The target is dihydrolipoamide dehydrogenase from Bilateria, the enzyme that reoxidises dihydrolipoamide in the large 2-oxo acid dehydrogenase complexes; the sequence here may be only one domain of it. The binder is a nanobody of 121 residues. Every structure and every outcome below is computed, and none is an experimental finding.

Target sequence: MQPYPFHFARQGVEYTIGKFPFAANSRAKCNNDTDGLVKVLADKHTDRLLGAHLIGPAAGELINEAALAMEYGASCEDVARVCHAHPTCSEAFREANLAAYFGKPINF

Starting nanobody sequence: QVQLVESGGGLVQAGGSLRLSCAASGFTVRRNDMHWYRQAPGKEREWVAAINGGRPRPHYADSVKGRFTISRDNAKNTVYLQMNSLKPEDTAVYYCNVVRVINIFGPENYWGQGTQVTVSA

Folding the sequences together gives this model.
């Protein structure tokens, strides 16, 4: 289930998006199961992980990592700093969080 | 029924200080990201500062960094914006905003009614 775009725009939540295609993930490539992507939403100002959308290999398993991270108030940086085992599909989730983190404005 | 009530605005001379408060009900500030925005007449709303829920990591717009400090009091369920070295350019209505993450697909947010800050030259 995806959040509605008008919901975010109307409420004024400013966010960045991080994406990572499973086509670029080592485990997915080894399994010849490369369709789909991970998309995460991060608060533009706080880096808080606001939402996650996963379509592809192991999406049902990976969504639980997203749920746990969000329950404990993780930022995208928090997820990206955690070692993810190689090669795993979960690296795609880490990479999406890293992409969202680097898209965040620098506080200078 | 989420509510945010801002207070502490007023008229102050340039170089002065004000402390804004945002009293929250219907949720806990400890668990939710809290933001301050401002809007000056004829201008678009501008983000000012935020504090994460959980571990309190403060964030500031470049225009206020070093002059403003955001903090929270979990026991009073209140967020503060300490504004020092105020400039006429800081004149605006200041709004408190909560961003709540209640499921994995997207956030909800809510706004207060605002408090006027006027900085005279």
């Amino acid at each position: 289930m995806q959040p509605y775009p008008f919901h975010f725009a109307r409420q004024g939540v400013e966010y960045t998006i991080g994406k990572f295609p499973f086509a670029a993930n080592s485990r997915a490539k080894c399994n010849n199961d490369t369709d789909g992507l991970v998309k995460v939403l991060a608060d533009k100002h706080t880096d808080r992980l606001l939402g996650a959308h996963l379509i592809g290999p192991a999406a049902g398993e990976l969504i639980n990592e997203a749920a746990l991270a969000m329950e404990y108030g993780a930022s995208c940086e928090d997820v990206a700093r955690v070692c993810h085992a190689h090669p795993t599909c979960s690296e795609a989730f880490r990479e999406a969080n890293l992409a969202a983190y680097f898209g965040k404005p620098i506080n200078f | 029924q989420v509510q945010l009530v801002e207070s502490g605005g007023g008229l102050v001379q340039a170089g002065g200080s004000l402390r804004l408060s945002c009293a929250a009900s219907g949720f806990t500030v400890r668990r939710n990201d809290m933001h301050w925005y401002r809007q000056a007449p004829g201008k678009e709303r501008e983000w000012v500062a935020a504090i994460n829920g959980g571990r309190p990591r403060p964030h500031y717009a470049d225009s206020v960094k070093g002059r403003f400090t955001i903090s929270r009091d979990n026991a009073k369920n209140t967020v503060y914006l300490q504004m020092n070295s105020l400039k006429p350019e800081d004149t605006a209505v200041y709004y408190c905003n909560v961003v709540r993450v209640i499921n994995i697909f997207g956030p909800e947010n809510y706004w207060g009614q605002g408090t006027q800050v006027t900085v005279s030259a």

Both chains are numbered sequentially. The target site combines an apolar patch (Val13, Leu50, Ile63, Ala67, Met70) with charged residues around it (Glu14, Asp43, Arg48, Glu71, Asp78) and a polar stretch at His45 and Thr46.

In the starting model, the binder's CDR3 covers the apolar patch: Val101 packs on Leu50 and Met70, Ile104 on Ile63, Ala67 and Met70, and Pro107 on Phe8, Val13 and Leu50. CDR1 supplies charge, with Arg31 bridging to target Glu71 and Asp33 to target Arg48. CDR2 lies over Thr46, and its Arg55 reaches Asp78. Each design below is compared with the parent sequence, meaning the best design so far.

The first design carries A50D, in CDR2. Against the target, the A50D variant is predicted to perform far worse than the parent sequence, which stays in place. Ala50 makes only marginal contact with target Thr46. With Asp50 the model no longer settles on a reliable binding pose. The likely reason is that a small, neutral side chain gives way to a larger, charged one in a tight spot.

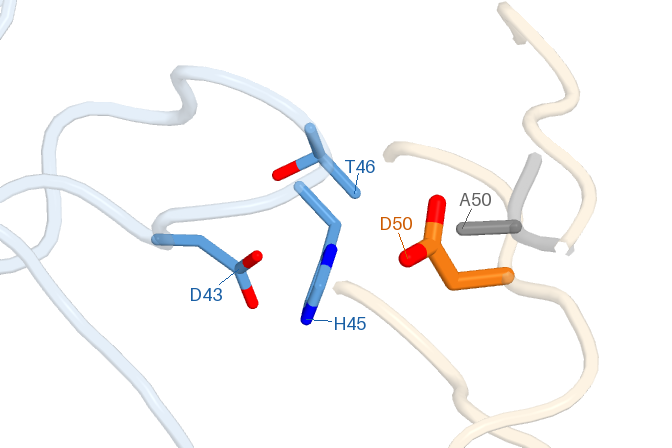
A50D in close-up, with the old side chain gray, the new one orange and target residues Asp43, His45 and Thr46 blue. These views use one predicted model apiece and draw its polar contacts as dashes; some don't hold up in repeat predictions, and the text doesn't count them.

The next design joins two CDR3 mutations, F105S + E108H. Together they are predicted to leave binding to the target about unchanged, and the parent sequence stays. Phe105 packs on target His53 and holds it with a backbone hydrogen bond; Ser105 does neither. Position 108 has no lasting contact before or after. The backbone pairing of Ile104 with Ala52 also goes, while Arg57 gains a hydrogen bond to Ser75. These contacts don't explain why the losses cost so little.

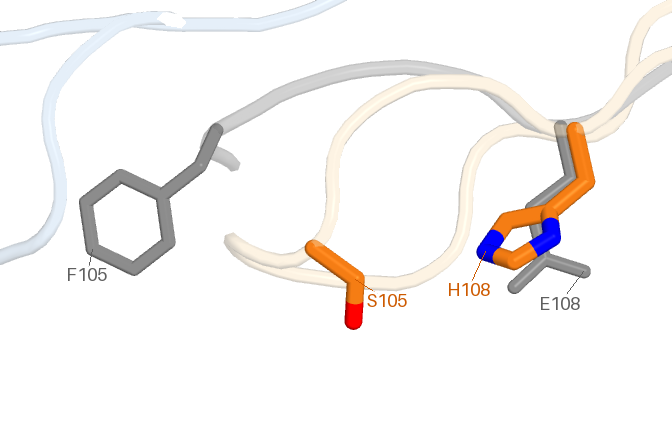
F105S + E108H in close-up, with the old binder laid onto the new pose and no target residue near enough to be drawn.

D33Y + N109H pairs a CDR1 mutation with a CDR3 one. Summary for D33Y + N109H: a predicted setback, so the parent sequence stays. Asp33 has a salt bridge with target Arg48 and a hydrogen bond to Thr46, despite sitting near the like charge of Asp43. Tyr33 packs on Thr46, Arg48 and Gly73 and bonds to the backbone of Gly73, but it cannot replace the charge pairing. His109 swaps Asn109's bond to the Gln11 backbone for one to Tyr15. Losing the salt bridge may be what hurts, though the pair does not separate the two effects.

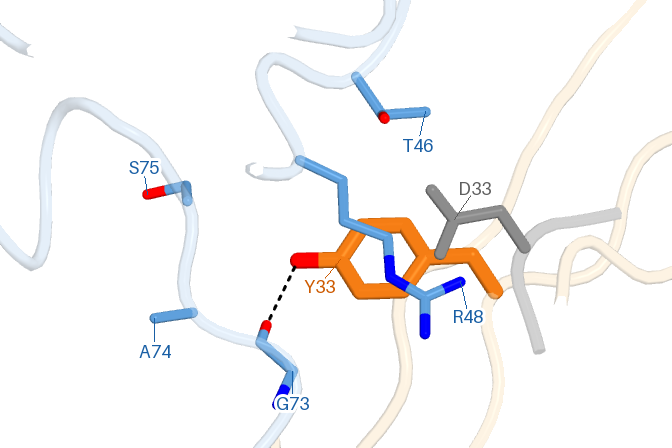
D33Y in close-up, with target residues Thr46, Arg48, Gly73, Ala74 and Ser75.

R55H changes the CDR2 arginine. Against the target, the R55H variant is predicted to perform about on par with the parent sequence, which is kept. Arg55 forms a salt bridge with target Asp78, and His55 finds no lasting partner. The bridge therefore seems to add little in this sequence, perhaps because a charge pair at the edge of an interface competes with water.

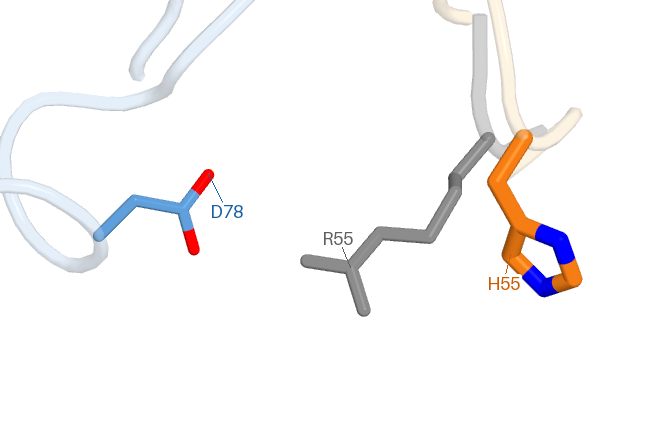
R55H in close-up, with target residue Asp78.

F105W + N109S is another CDR3 pair. It is predicted to strengthen binding to the target, and both mutations enter the parent sequence. Trp105 keeps what Phe105 has, the packing on target His53 and the backbone hydrogen bond to it. Ser109 still bonds to the Gln11 backbone but gives up packing on Val13. The larger aromatic surface of Trp may help, but the listed contacts barely change, and neither mutation can be credited alone.

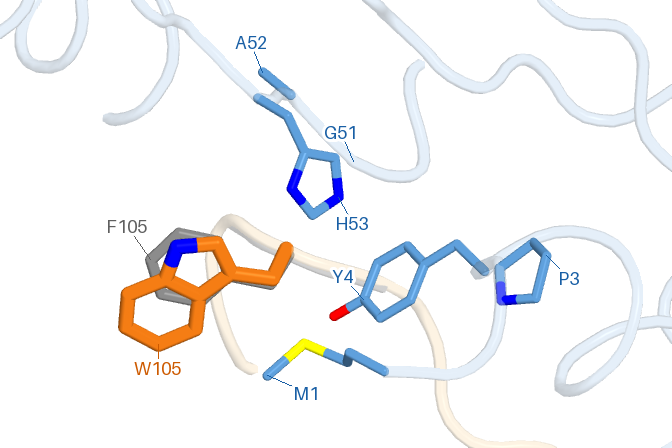
F105W in close-up, with target residues Met1, Pro3, Tyr4, Gly51, Ala52 and His53.

N52T falls in CDR2. Summary for N52T: a predicted improvement, and Thr52 joins the parent sequence. Asn52 in this parent only packs on target Thr46, without the hydrogen bond seen in the starting model, and Thr52 packs there just as well. Next door, Gly53 gains a backbone hydrogen bond to Arg48, while Asp33 and Val101 lose their packing on that arginine. One plausible reading is that Thr suits the spot because the amide of Asn has no polar partner there.

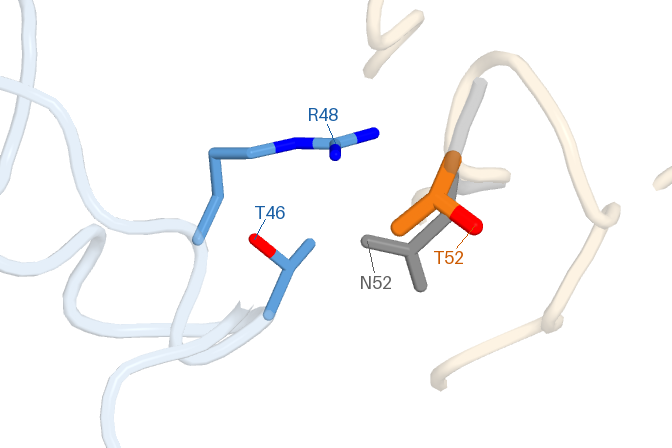
N52T in close-up, with target residues Thr46 and Arg48.

P107V replaces a CDR3 proline. Against the target, the P107V variant is predicted to perform worse than the parent sequence, which stays. Pro107 packs on target Val13 and Leu50. Val107 holds Leu50, trades Val13 for Phe8, and adds backbone hydrogen bonds to His7 and Gln11. Meanwhile Trp105 loses its backbone bond to His53 and Val101 its packing on Met70. Proline's rigidity may help hold the loop in shape, which the new bonds don't make up for.

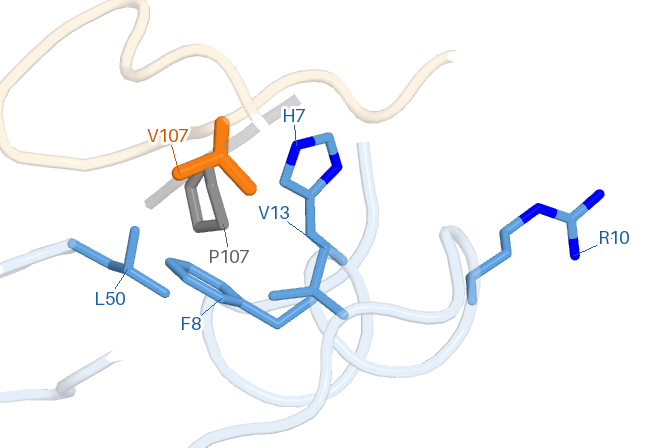
P107V in close-up, with target residues His7, Phe8, Arg10, Val13 and Leu50.

P107T tries a polar side chain at the same position. It is predicted to weaken binding to the target, so Pro107 remains. Thr107 packs on target Phe8 and bonds to the Leu50 backbone, but the packing on Val13 and Leu50 is gone, and Trp105 loses both its contacts with His53. As with Val107, a more flexible residue here coincides with a disturbed Trp105.

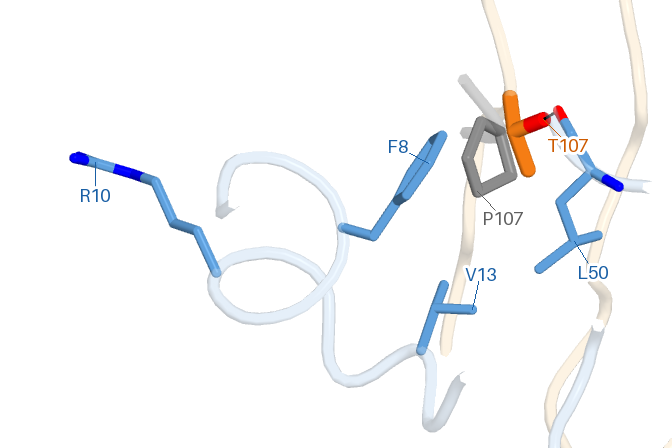
P107T in close-up, with target residues Phe8, Arg10, Val13 and Leu50.

V101P + W105F changes two CDR3 residues. Summary for V101P + W105F: a predicted setback, and the parent sequence stays. Val101 packs on target Leu50 and Met70; Trp105 packs on Tyr4 and His53 and has the backbone bond to His53. Pro101 and Phe105 keep no steady contact at all. Lost apolar and aromatic packing probably accounts for the result, but the share of each mutation is unknown.

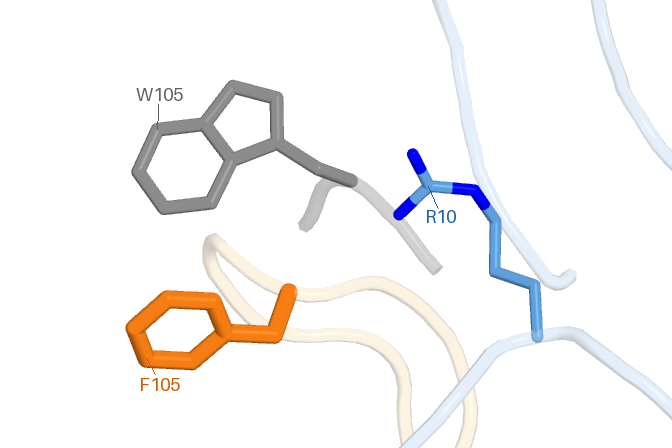
W105F in close-up, with the old binder laid onto the new pose and target residue Arg10.

V101I is a gentler change at position 101. Against the target, the V101I variant is predicted to perform about on par with the parent sequence, which is kept. Ile101 still packs on target Leu50, and exchanges Met70 for Arg48. The two side chains are both apolar and close in size, which fits the small effect.

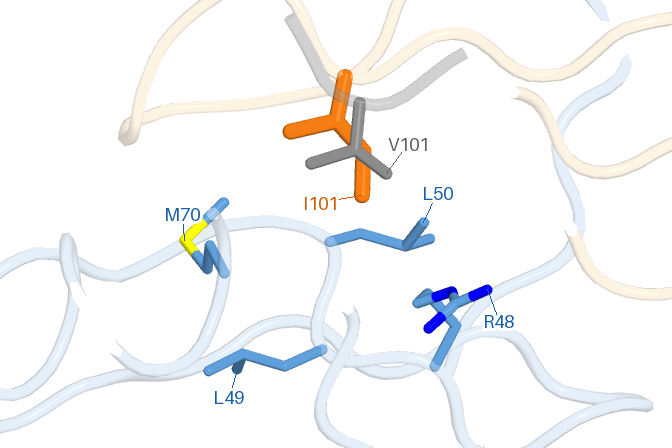
V101I in close-up, with target residues Arg48, Leu49, Leu50 and Met70.

H59E sits in CDR2. It is predicted to leave binding to the target about unchanged, and His59 stays in the parent sequence. His59 bonds to the backbone of target His45 and packs on Thr46, whereas Glu59 only grazes His45. Arg57 picks up a hydrogen bond to the Thr46 backbone, which may offset the loss.

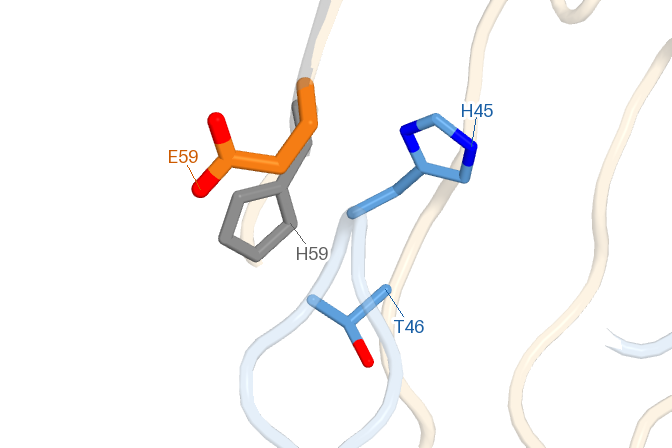
H59E in close-up, with target residues His45 and Thr46.

G54I gives a CDR2 glycine a side chain. Summary for G54I: a predicted improvement, and Ile54 enters the parent sequence. Gly54 has no steady contact; Ile54 packs on target Tyr72 and Gly73. Arg55 is again in a salt bridge with Asp78, and Val101 packs on Arg48, while the Gly53 bond to Arg48 and the His59 bond to His45 disappear. The new apolar contact with Tyr72 is the likeliest source of the gain.

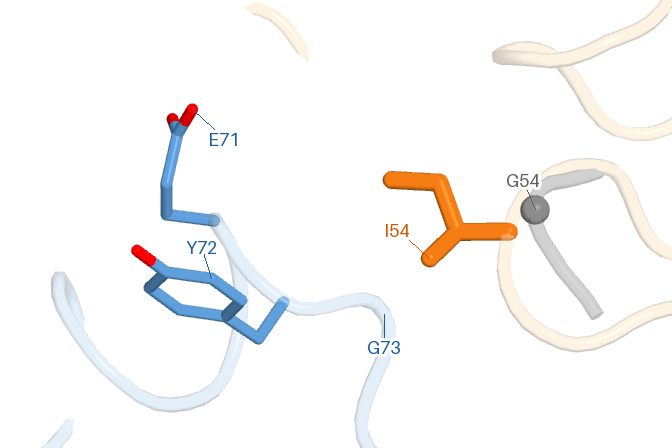
G54I in close-up, with target residues Glu71, Tyr72 and Gly73.

V101I is now repeated in the new parent. Against the target, the V101I variant is again predicted to perform about on par with the parent sequence, so Val101 stays. Val101 packs on target Arg48, Leu50 and Met70; Ile101 keeps the first two and loses Met70. Asp33 gains packing on Arg48. The swap is as conservative here as before.

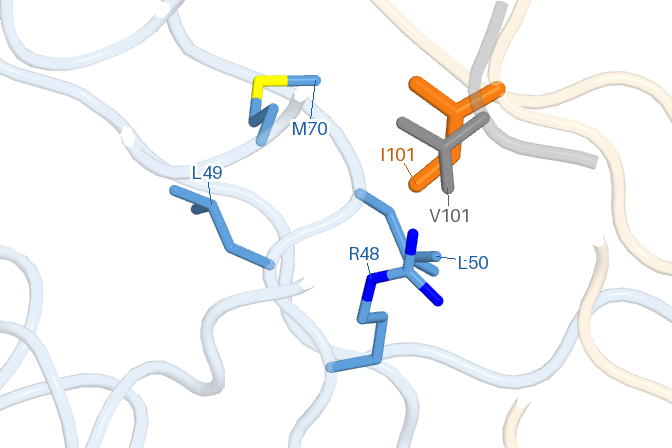
V101I in the newer parent, in close-up, with target residues Arg48, Leu49, Leu50 and Met70.

V99I lies at the start of CDR3. It is predicted to leave binding to the target about unchanged, and the parent sequence stays. Val99 only brushes target Val13 and Leu50, while Ile99 packs properly on Val13. The extra apolar contact is probably too small to matter.

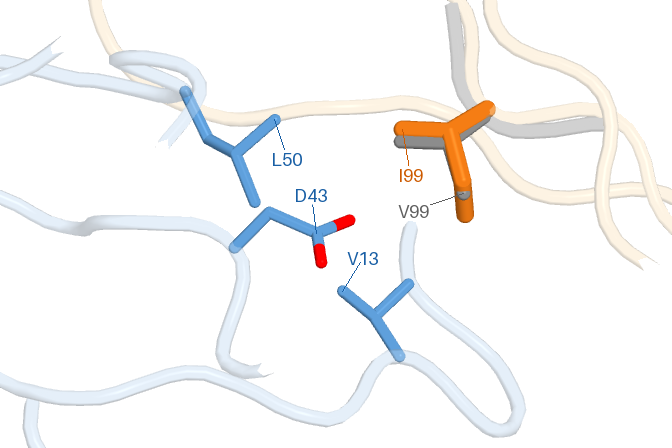
V99I in close-up, with target residues Val13, Asp43 and Leu50.

G106Y puts a large aromatic into CDR3. Summary for G106Y: a neutral change, by prediction, and Gly106 is kept. Gly106 has slight contact with target Leu50 and Gly51, and Tyr106 packs on Arg10, Leu41 and His53. The contacts don't show why this added packing brings no gain; a cost in loop freedom is one possibility.

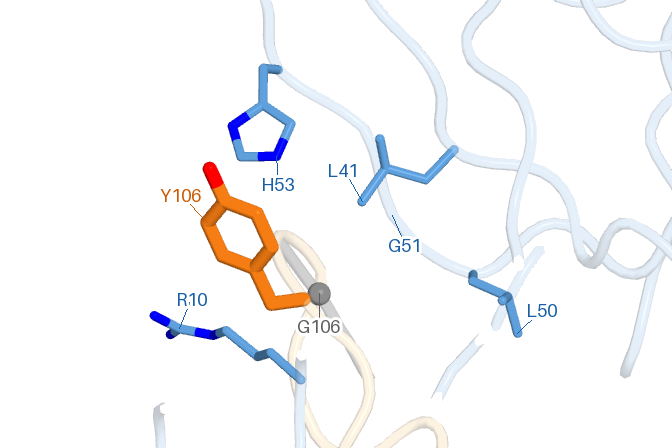
G106Y in close-up, with target residues Arg10, Leu41, Leu50, Gly51 and His53.

I104R places a charge in the middle of CDR3. Against the target, the I104R variant is predicted to perform worse than the parent sequence, which stays. Ile104 pairs backbone to backbone with target Ala52 and packs on Ile63, Ala67 and Met70. Arg104 keeps the pairing and most of the packing, losing Ala67. A positive charge among apolar side chains is the probable problem.

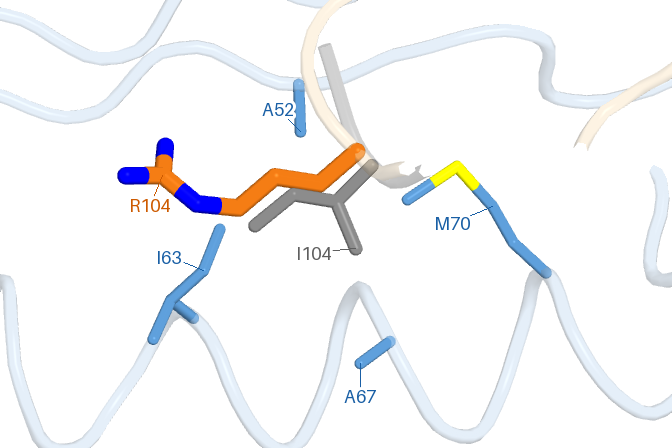
I104R in close-up, with target residues Ala52, Ile63, Ala67 and Met70.

The best design is thus the starting nanobody with N52T, G54I, F105W and N109S, predicted to bind far better than the start, with a confidently modelled interface.

Final nanobody sequence: QVQLVESGGGLVQAGGSLRLSCAASGFTVRRNDMHWYRQAPGKEREWVAAITGIRPRPHYADSVKGRFTISRDNAKNTVYLQMNSLKPEDTAVYYCNVVRVINIWGPESYWGQGTQVTVSA

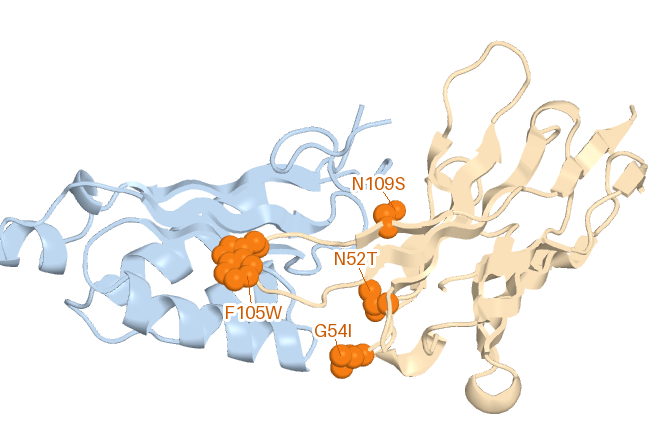
The whole final complex, with the target pale blue, the binder pale orange and the side chains that differ from the start shown as orange spheres.

For this target, the predictions favor an apolar CDR3 core. Position 104 wants an apolar side chain such as Ile over Ile63, Ala67 and Met70, not a charge. Position 101 accepts Val or Ile equally. Position 107 wants proline, since both Val and Thr cost binding. Trp looks best at 105, though each test there came with a second mutation.

In CDR2, the predictions favor Thr at 52 over Thr46 and an apolar Ile at 54 against Tyr72. Position 50 should stay small and neutral. Positions 55 and 59 are forgiving: losing the Asp78 bridge or placing a Glu near His45 changed little, at least in the sequences tested. In CDR1, Asp33 is worth keeping opposite Arg48, with the caution that its only replacement was tested as part of a pair. Above all, avoid putting charge into the tight or apolar parts of the interface, and don't expect extra contacts alone to bring a gain.